# A nanobody against the Rieske domain of YhfW

The target was the Rieske domain of YhfW, a putative 2Fe-2S iron-sulfur protein from Bacillus subtilis. The site comprised two strands and their connecting turn, flanked by loops from both ends of the domain.

Target sequence: KPDVQFEDISPGEGKAVTINGRRAGAFRDETGCLHLVDTTCTHLGCEVEWNDSEHTWDCPCHGSRFKPSGEVVEGPAIKPLKQIDLD

Starting nanobody sequence: EVQLQASGGGLVQAGGSLRLSCAASGRTFSNYGMAWFRQAPGKEREFVTAISFTGSRTSYTDSVKGRFTISRDNAKNTVYLEMNSLKPEDTAVYYCATIYPIRLSSGSDTYYIVYWGQGTQVTVSS

In silico complex, binder last:
């Protein structure tokens, strides 16, 4: 079982969460579906943070930015955030 | 926190119909998808059907397609399961649950169960 509380995530909102003791990000889309990403930036491994104004995951180290589901918006990262499959 | 109360179960003859209700109390019912599960004697709890938080998407396990219909009324904080053409193999305790659908990397979805309701017994005699 995940040790995460999803109940406070509204449609359009992203939130840092913990899944199986590991850092992660959850984004709830407009259809109500959750998208789970590893918040480890794919550039050099800093933890990305949710930017509620831009609806992005932002890396504070070198300015990489990622879409809510993890796709790169702005480098220096070139790979998307890793998807987490919750089984 | 959401509390769920399922009702409407009972004894019915094969070919009959039942309508289950699941009333929710607590915050933000309209933010959750809802699902029905069932557990027959000696078996594990199994998924029956789910409905998205707006009601716009539904899914059904194969054995109930065309016979069962899930619906929701967000103004009444209630989800329903209409069960028609009931068969003895539908005999089970039926549970409602709040869910979030979760997108897997494969592109398909799975469901995260947030809260379980109390079950209601459905018994279908032959």
């Amino acid at each position: 079982k995940p040790d995460v509380q999803f109940e406070d995530i509204s449609p359009g909102e992203g939130k840092a969460v913990t899944i199986n003791g590991r850092r992660a990000g959850a984004f709830r889309d407009e259809t109500g579906c959750l998208h789970l990403v590893d918040t480890t930036c794919t550039h050099l491994g800093c933890e990305v943070e949710w930017n509620d104004s831009e609806h992005t995951w932002d890396c504070p180290c070198h300015g990489s930015r990622f879409k809510p589901s993890g796709e790169v918006v702005e480098g220096p990262a070139i790979k998307p955030l890793k998807q987490i499959d919750l089984d | 926190e959401v509390q769920l109360q399922a009702s409407g179960g009972g004894l019915v003859q094969a070919g009959g119909s039942l309508r289950l209700s699941c009333a929710a109390s607590g915050r933000t019912f309209s933010n959750y998808g809802m699902a029905w599960f069932r557990q027959a004697p000696g078996k594990e709890r199994e998924f029956v059907t789910a409905i998205s938080f707006t009601g716009s998407r539904t899914s059904y396990t194969d054995s109930v397609k065309g016979r069962f219909t899930i619906s929701r009324d967000n103004a009444k904080n209630t989800v329903y399961l209409e069960m028609n053409s009931l068969k003895p193999e539908d005999t089970a305790v039926y549970y409602c649950a709040t869910i979030y659908p979760i997108r897997l990397s494969s592109g398909s979805d799975t469901y995260y169960i947030v809260y379980w309701g109390q079950g209601t017994q459905v018994t279908v005699s032959s």

Every structure and binding outcome described here came from computation rather than experiment. Residues are numbered sequentially along each chain, not by an antibody scheme.

The nanobody's third complementarity-determining region (CDR3) supplied most of the starting contacts, with Pro101 and Arg103 forming main-chain hydrogen bonds to target Leu34. CDR1 lay beside target Glu7 and Asp8, and CDR2 met the turn. Each variant was made from, and compared with, the best design so far, called the baseline.

## The C-terminal tail and the turn

For the T110F variant, the predicted affinity improved. Binder Thr110 had only grazed target Leu86, whereas the phenylalanine lay against both Leu86 and Asp87. The larger ring probably covered nonpolar surface on the tail that threonine could scarcely reach. Although binder Tyr115 lost its hydrogen bond to target Glu7, T110F was carried forward as the baseline.

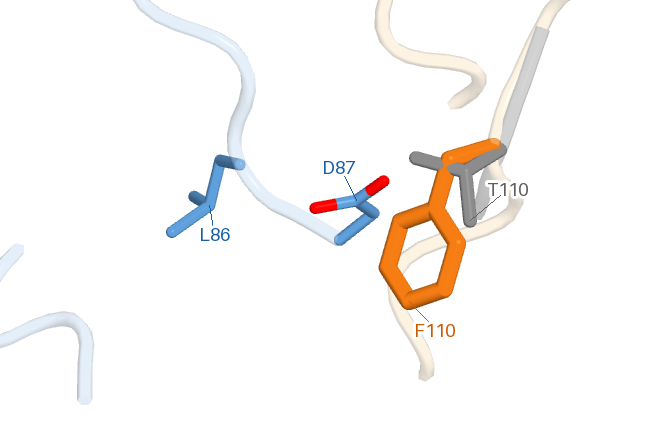
T110F beside target Leu86 and Asp87, with the old side chain gray, the new one orange and target residues blue. Here and below, any dashes link polar atoms that lie close in one sampled model; the text follows the consensus of the predictions, so the two can differ.

One would expect the F53A variant to bind more weakly than the baseline. In CDR2, Phe53 had rested on target Pro11, Thr31 and Gly32, while alanine kept only a marginal contact with Thr31. In this pose, apparently, nothing made up for the lost packing over the turn.

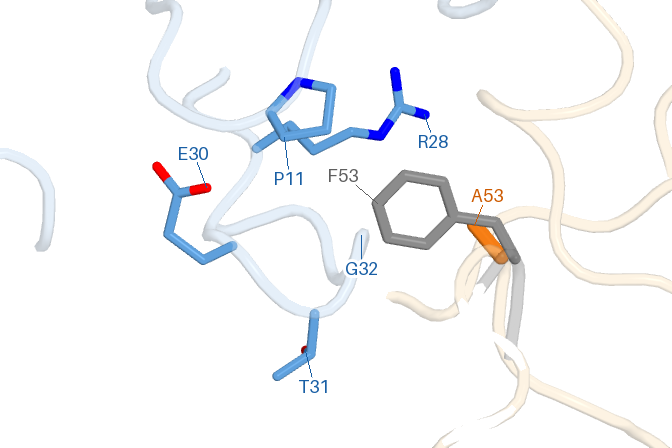
F53A with target Pro11, Arg28, Glu30, Thr31 and Gly32.

Predicted binding by the F53A/P101D/Y112L variant trailed far behind the baseline. Besides removing the CDR2 ring, it replaced binder Pro101, which had touched target Cys33, and binder Tyr112, which had covered target Pro2 and Phe6. No reliable complex emerged, so the loss could not be divided among the mutations.

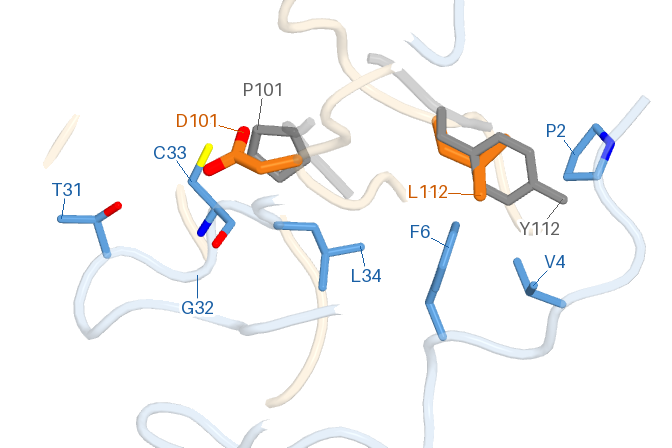
Y112L and P101D laid onto the baseline pose, near target Pro2, Phe6, Cys33 and Leu34.

S105R made little difference to computed binding. In CDR3, Ser105 had touched target Gln83 and hydrogen-bonded to Asp85. Arginine kept both partners and formed a salt bridge with the aspartate, while binder Tyr112 left target Pro2. An exposed ion pair competes with water, which may explain why it brought no clear gain.

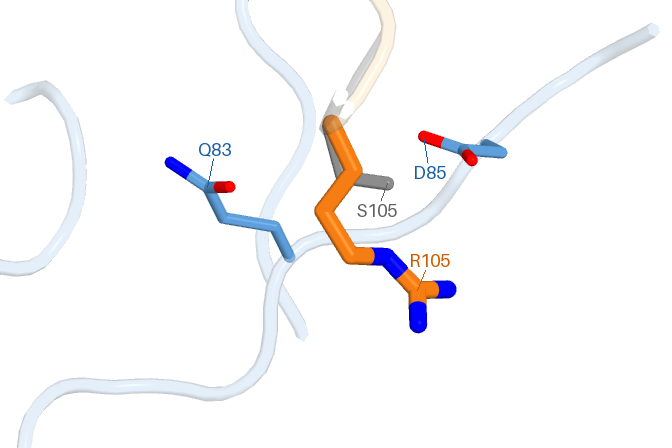
S105R with target Gln83 and Asp85.

For the F53S/S105Y/F110L variant, the predicted affinity declined sharply. Binder Tyr105 hydrogen-bonded to the backbone of target Ser69 and Leu81, but the bonds to Asp85 were gone. Binder Ser53 hardly reached the turn, and Leu110 had no lasting contact. The new bonds seemingly could not offset these combined losses.

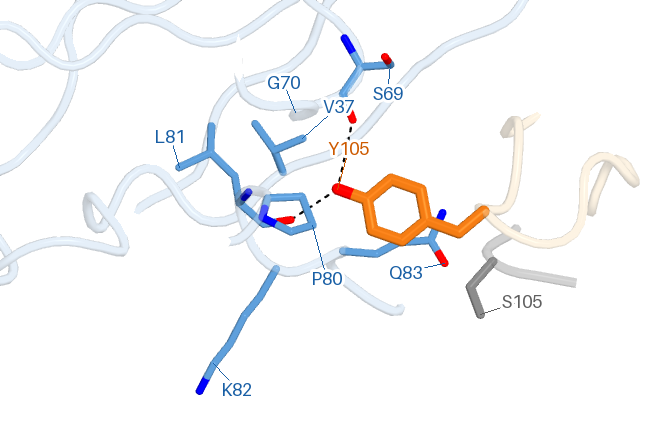
S105Y among target Ser69, Pro80, Leu81 and Gln83.

## The central strand and the N-terminal loop

One would expect the Y100H/I102R/L104I variant to bind far more weakly than the baseline. Binder Tyr100 had packed against target Phe6, Glu7, Arg28 and Leu34, binder Ile102 against target Leu34, Leu36 and Leu86, and binder Leu104 against the tail. A charge among those leucines was a plausible liability, but the variant could not be placed with enough certainty to show it.

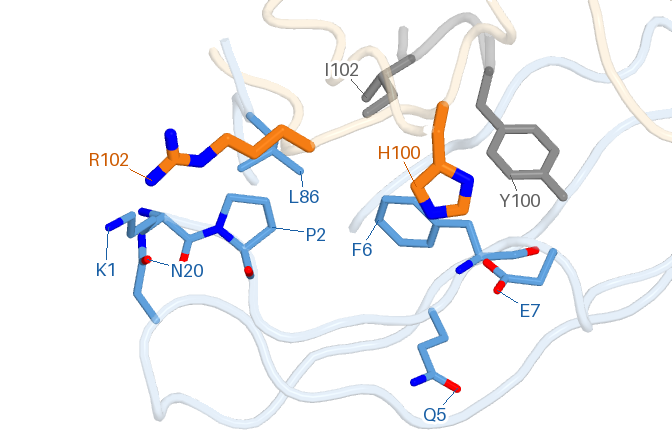
Y100H and I102R laid onto the baseline pose, near target Phe6, Glu7 and Leu86.

Modelled binding by the Y112F/V114K variant trailed that of the baseline. Binder residue 112 stayed on target Phe6 but traded Pro2 for Val4, and Lys114 of the binder reached the backbone of that phenylalanine, where valine had made no stable contact. Meanwhile binder Tyr32 and Tyr100 exchanged contacts with target Glu7 for contacts with Asp8, a rearrangement that may have cost more than it returned.

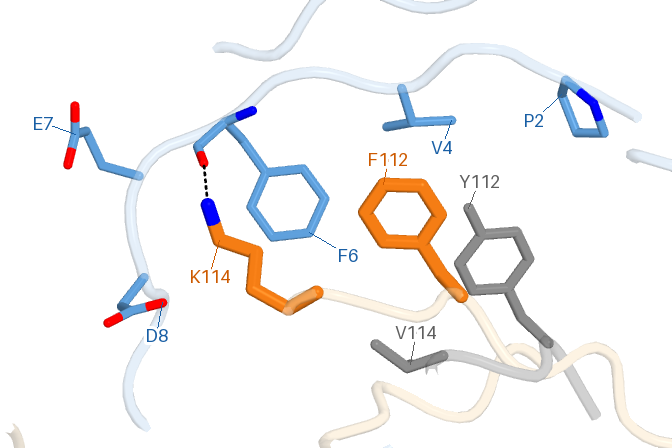
Y112F and V114K with target Pro2, Val4, Phe6, Glu7 and Asp8.

P101A left predicted binding essentially unchanged. Like proline, alanine lay against target Cys33 and hydrogen-bonded to Leu34 through the main chain. This CDR3 position therefore seemed to act through its backbone, with no special need for the proline ring.

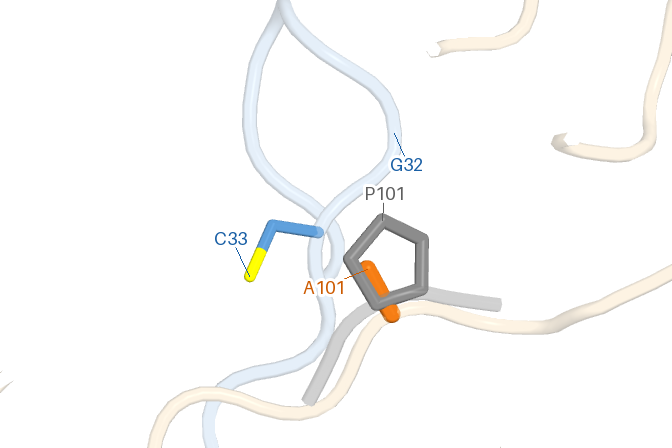
P101A beside target Gly32 and Cys33.

For the I102L/R103I/S105I variant, the computed affinity fell steeply. The mutations reshaped the binder side chain facing the target's leucines, removed the arginine lying along target Cys33 and His35, and took away the hydroxyl near target Asp85. Any of these could have mattered, and the modelled complex was too uncertain to distinguish them.

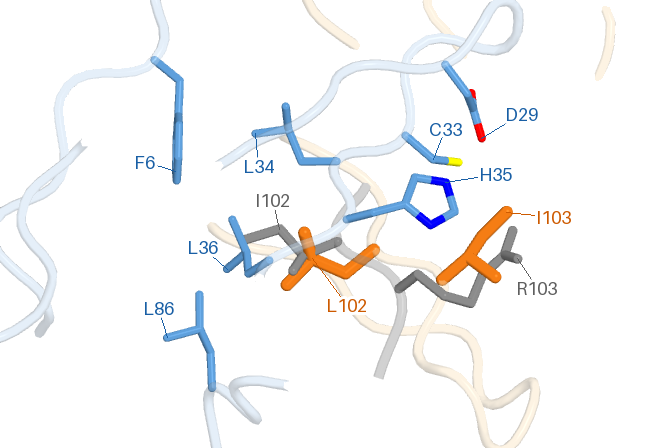
I102L and R103I with target Cys33, Leu34, His35, Leu36 and Leu86.

One would expect the R103K/S105T/Y112R variant to bind much more weakly than the baseline. Two mutations were conservative, keeping a positive charge beside target His35 and a hydroxyl beside Asp85, while the third replaced the ring on target Pro2 and Phe6 with a charged chain. Without a dependable pose, the cause remained open.

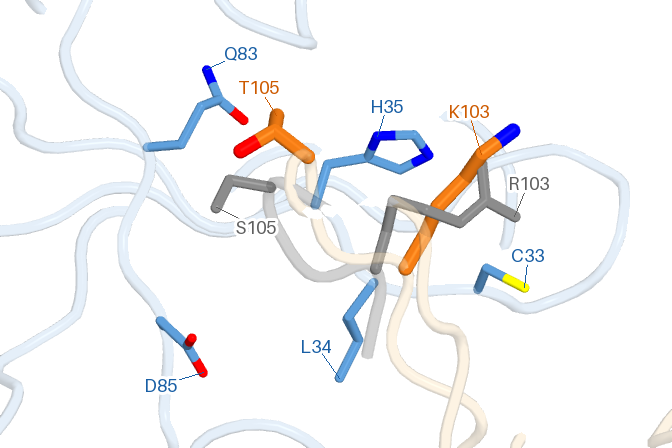
R103K and S105T with target Cys33, Leu34, His35, Gln83 and Asp85.

## The CDR1 and CDR2 side of the site

Predicted binding by the Y32I variant resembled that of the baseline. In CDR1, Tyr32 had leaned on target Glu7, whereas isoleucine merely brushed Arg28. Binder Ile102 also gained a contact with target Phe6. The tyrosine's packing was evidently either minor or readily compensated.

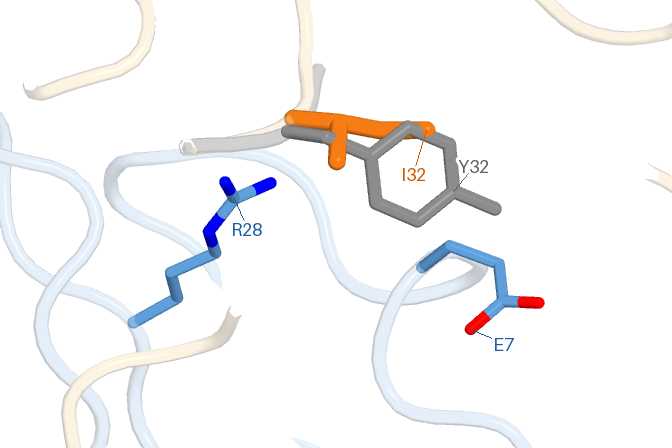
Y32I with target Glu7 and Arg28.

F53Q made no appreciable difference to modelled binding. Glutamine gave up the ring's contacts with target Pro11 and Thr31, but stayed on Gly32 and hydrogen-bonded to Arg28. A polar interaction could apparently stand in for aromatic packing here, an exchange that alanine's side chain could not offer.

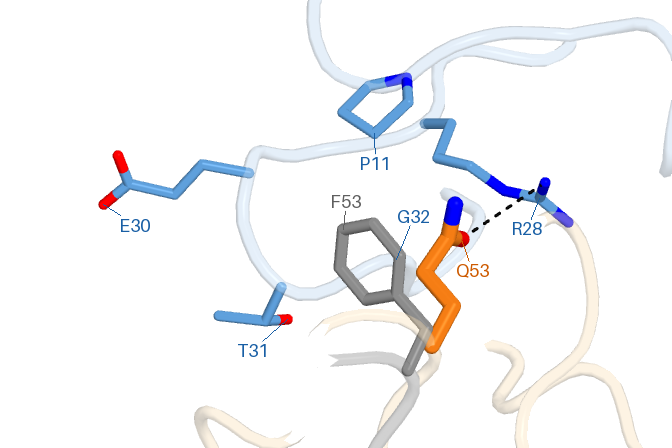
F53Q with target Pro11, Arg28, Thr31 and Gly32.

For the N31L/Y100R variant, the predicted affinity dropped greatly. Binder Asn31 had bonded through its backbone to target Arg28, and binder Tyr100 had combined broad packing with hydrogen bonds to the backbone of target Phe6 and Glu7. An arginine might have fitted that niche poorly and repelled target Arg28, but no trustworthy structure was obtained, and neither mutation was tried alone.

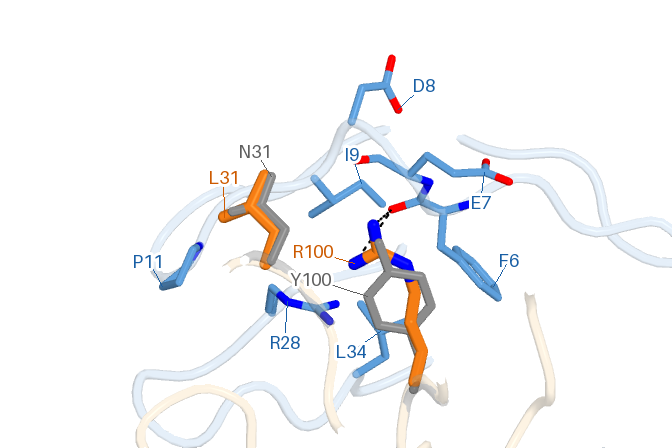
Y100R and N31L with target Phe6, Glu7, Arg28 and Leu34.

One would expect the F53S/F110N variant to bind far less tightly than the baseline. Binder Ser53 only skimmed target Thr31 and Gly32. Binder Asn110 replaced the ring's packing with a hydrogen bond to the backbone of target Leu86, and binder Leu104 lost target Asp87. Giving up packing at both the turn and the tail probably outweighed the new bond.

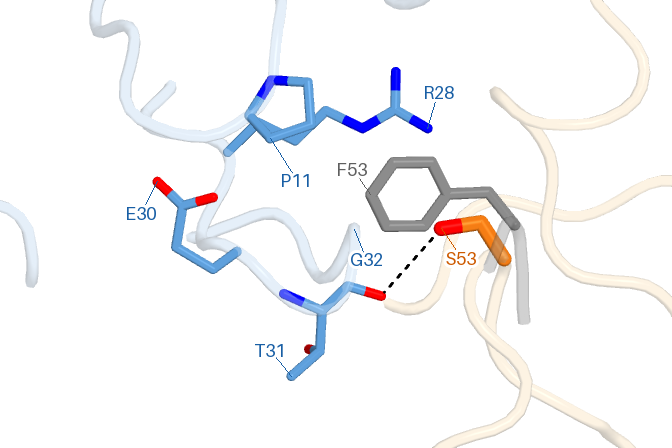
F53S with target Pro11, Arg28, Thr31 and Gly32.

Computed binding by the R57Y variant was close to that of the baseline. Arg57 of CDR2 had made only glancing contact with target Thr31, and tyrosine found no consistent partner. There was presumably little to lose at this peripheral position.

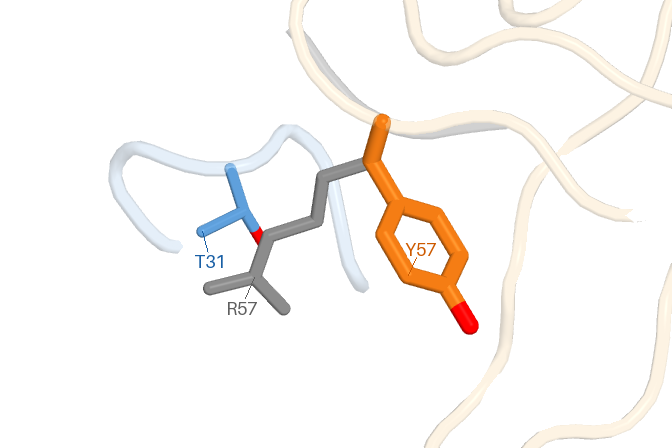
R57Y near target Thr31.

## The flanks of the central strand

F110Y left predicted binding about the same. Tyrosine covered target Leu86 and Asp87 just as phenylalanine had, suggesting that the shared ring did the work and the hydroxyl added little. The baseline kept Phe110.

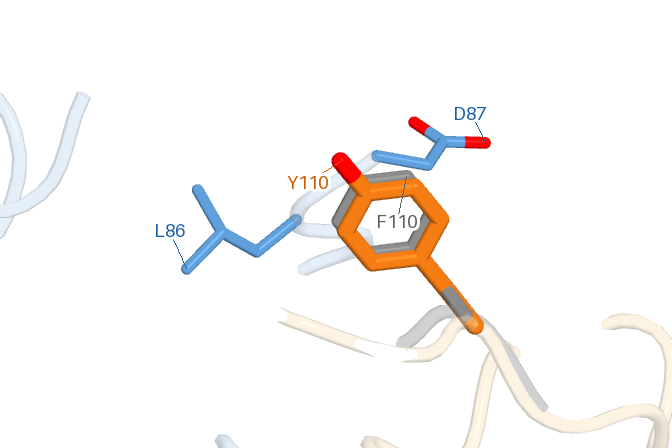
F110Y with target Leu86 and Asp87.

For the S105R/F110T variant, the computed affinity declined severely. Binder Thr110 had no stable hold on the tail, and binder Arg105 engaged target Gln83 but not Asp85, which also parted from binder Leu104. Since S105R alone had been neutral and F110T reversed an earlier gain, loss of the ring was the likelier cause, perhaps amplified by the combination.

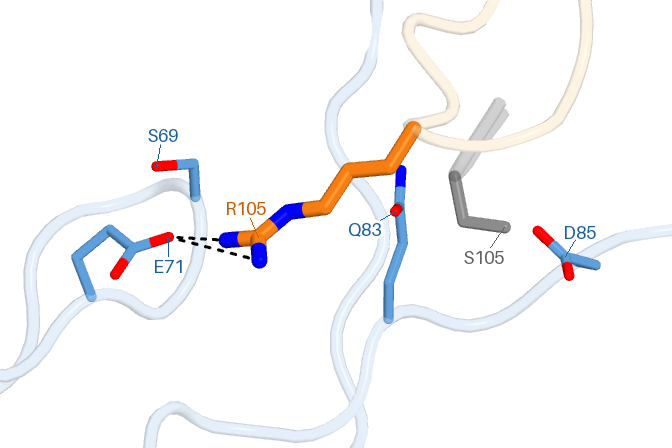
S105R with target Ser69, Glu71, Gln83 and Asp85.

One would expect the S56T/P101W/S105R variant to bind more tightly than the baseline. The pose shifted. Where binder Ser105 had bonded to target Asp85, arginine now lay along target Glu71, Pro80 and Gln83 and hydrogen-bonded to the backbone of Ser69 and Leu81, a setting suited to a long side chain tipped with donors. Binder Trp101 preserved proline's strand contacts. In CDR2, Thr56 came just within reach of target Thr31, and binder Ser52 gained a hydrogen bond to that residue's backbone, although binder Tyr100 lost its hold on target Glu7.

Arginine alone had brought no gain, and the other mutations were not tried singly, so the credit belonged to the combination. All three joined T110F in the baseline.

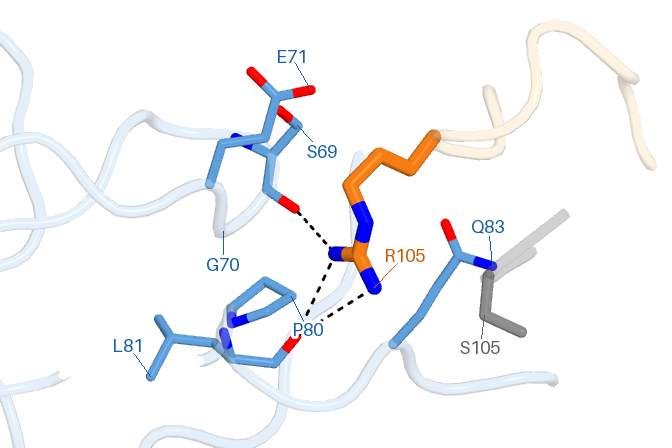
S105R with target Ser69, Glu71, Pro80, Leu81 and Gln83, the earlier binder laid onto the new pose.

Predicted binding by the Y32M/F53A variant surpassed that of the new baseline. Binder Met32 still packed against target Glu7, without tyrosine's hydrogen bond, and binder Ala53 kept target Gly32 while releasing Pro11 and Arg28. The gains lay elsewhere: binder Asn31 recovered its backbone bond to target Arg28, and binder Tyr100 bonded to the backbone of target Phe6 and packed on Glu7 again. Removing two rings may have let their neighbors settle closer. Because F53A alone had been unfavorable earlier, its effect seemed to depend on the shifted pose, on Met32, or on both. Both mutations were kept.

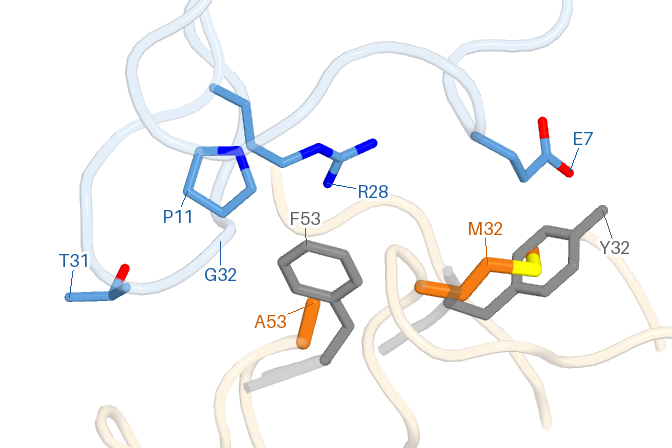
F53A and Y32M with target Glu7, Pro11, Arg28, Thr31 and Gly32.

## The interface as a whole

The best design carried Y32M, F53A, S56T, P101W, S105R and T110F, and was predicted to bind far better than the starting nanobody, through a confidently modelled interface.

Final nanobody sequence: EVQLQASGGGLVQAGGSLRLSCAASGRTFSNMGMAWFRQAPGKEREFVTAISATGTRTSYTDSVKGRFTISRDNAKNTVYLEMNSLKPEDTAVYYCATIYWIRLRSGSDFYYIVYWGQGTQVTVSS

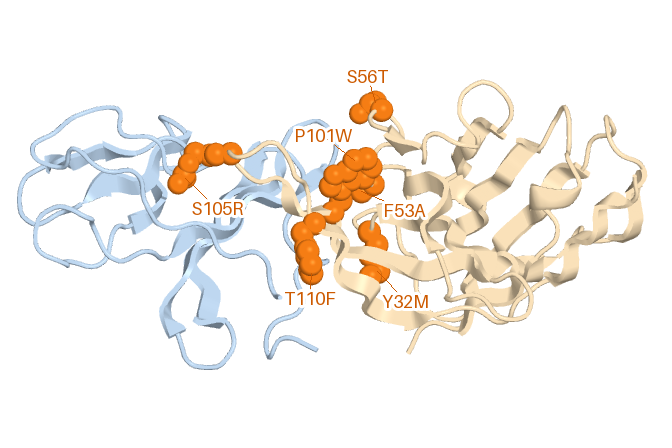
The final complex, with the target pale blue, the nanobody pale orange and the side chains that differ from the start as orange spheres.

The predictions favored a CDR3 that paired its backbone with target Leu34 through binder positions 101 and 103. Proline, alanine and tryptophan all supported that pairing at 101. Around it, the best design kept an aromatic Tyr100 against target Phe6, Glu7 and Leu34, a nonpolar Ile102 against target Leu36 and Leu86, an Arg103 that lay along the strand and formed a salt bridge with target Asp29, and Tyr112 at the target's N-terminus. Every variant that altered any of these four fared worse, so they were best left alone, although none was mutated singly.

At the tail, the predictions favored an aromatic ring at binder position 110, either phenylalanine or tyrosine. Variants that put leucine, asparagine or threonine in its place all fared much worse, each alongside other mutations. Arginine at binder position 105, reaching the backbone of target Ser69 and Leu81, was favored only in company with Thr56 and Trp101.

The CDR1 and CDR2 side was more adaptable. Binder position 32 needed no ring, and position 53 accepted phenylalanine or glutamine in the original pose, and alanine with Met32 in the shifted one, where binder Ser52 and Thr54 held target Thr31. What the predictions disfavored was stripping contacts from the turn or the tail without adequate replacement, and an added hydrogen bond or salt bridge was no guarantee of a gain.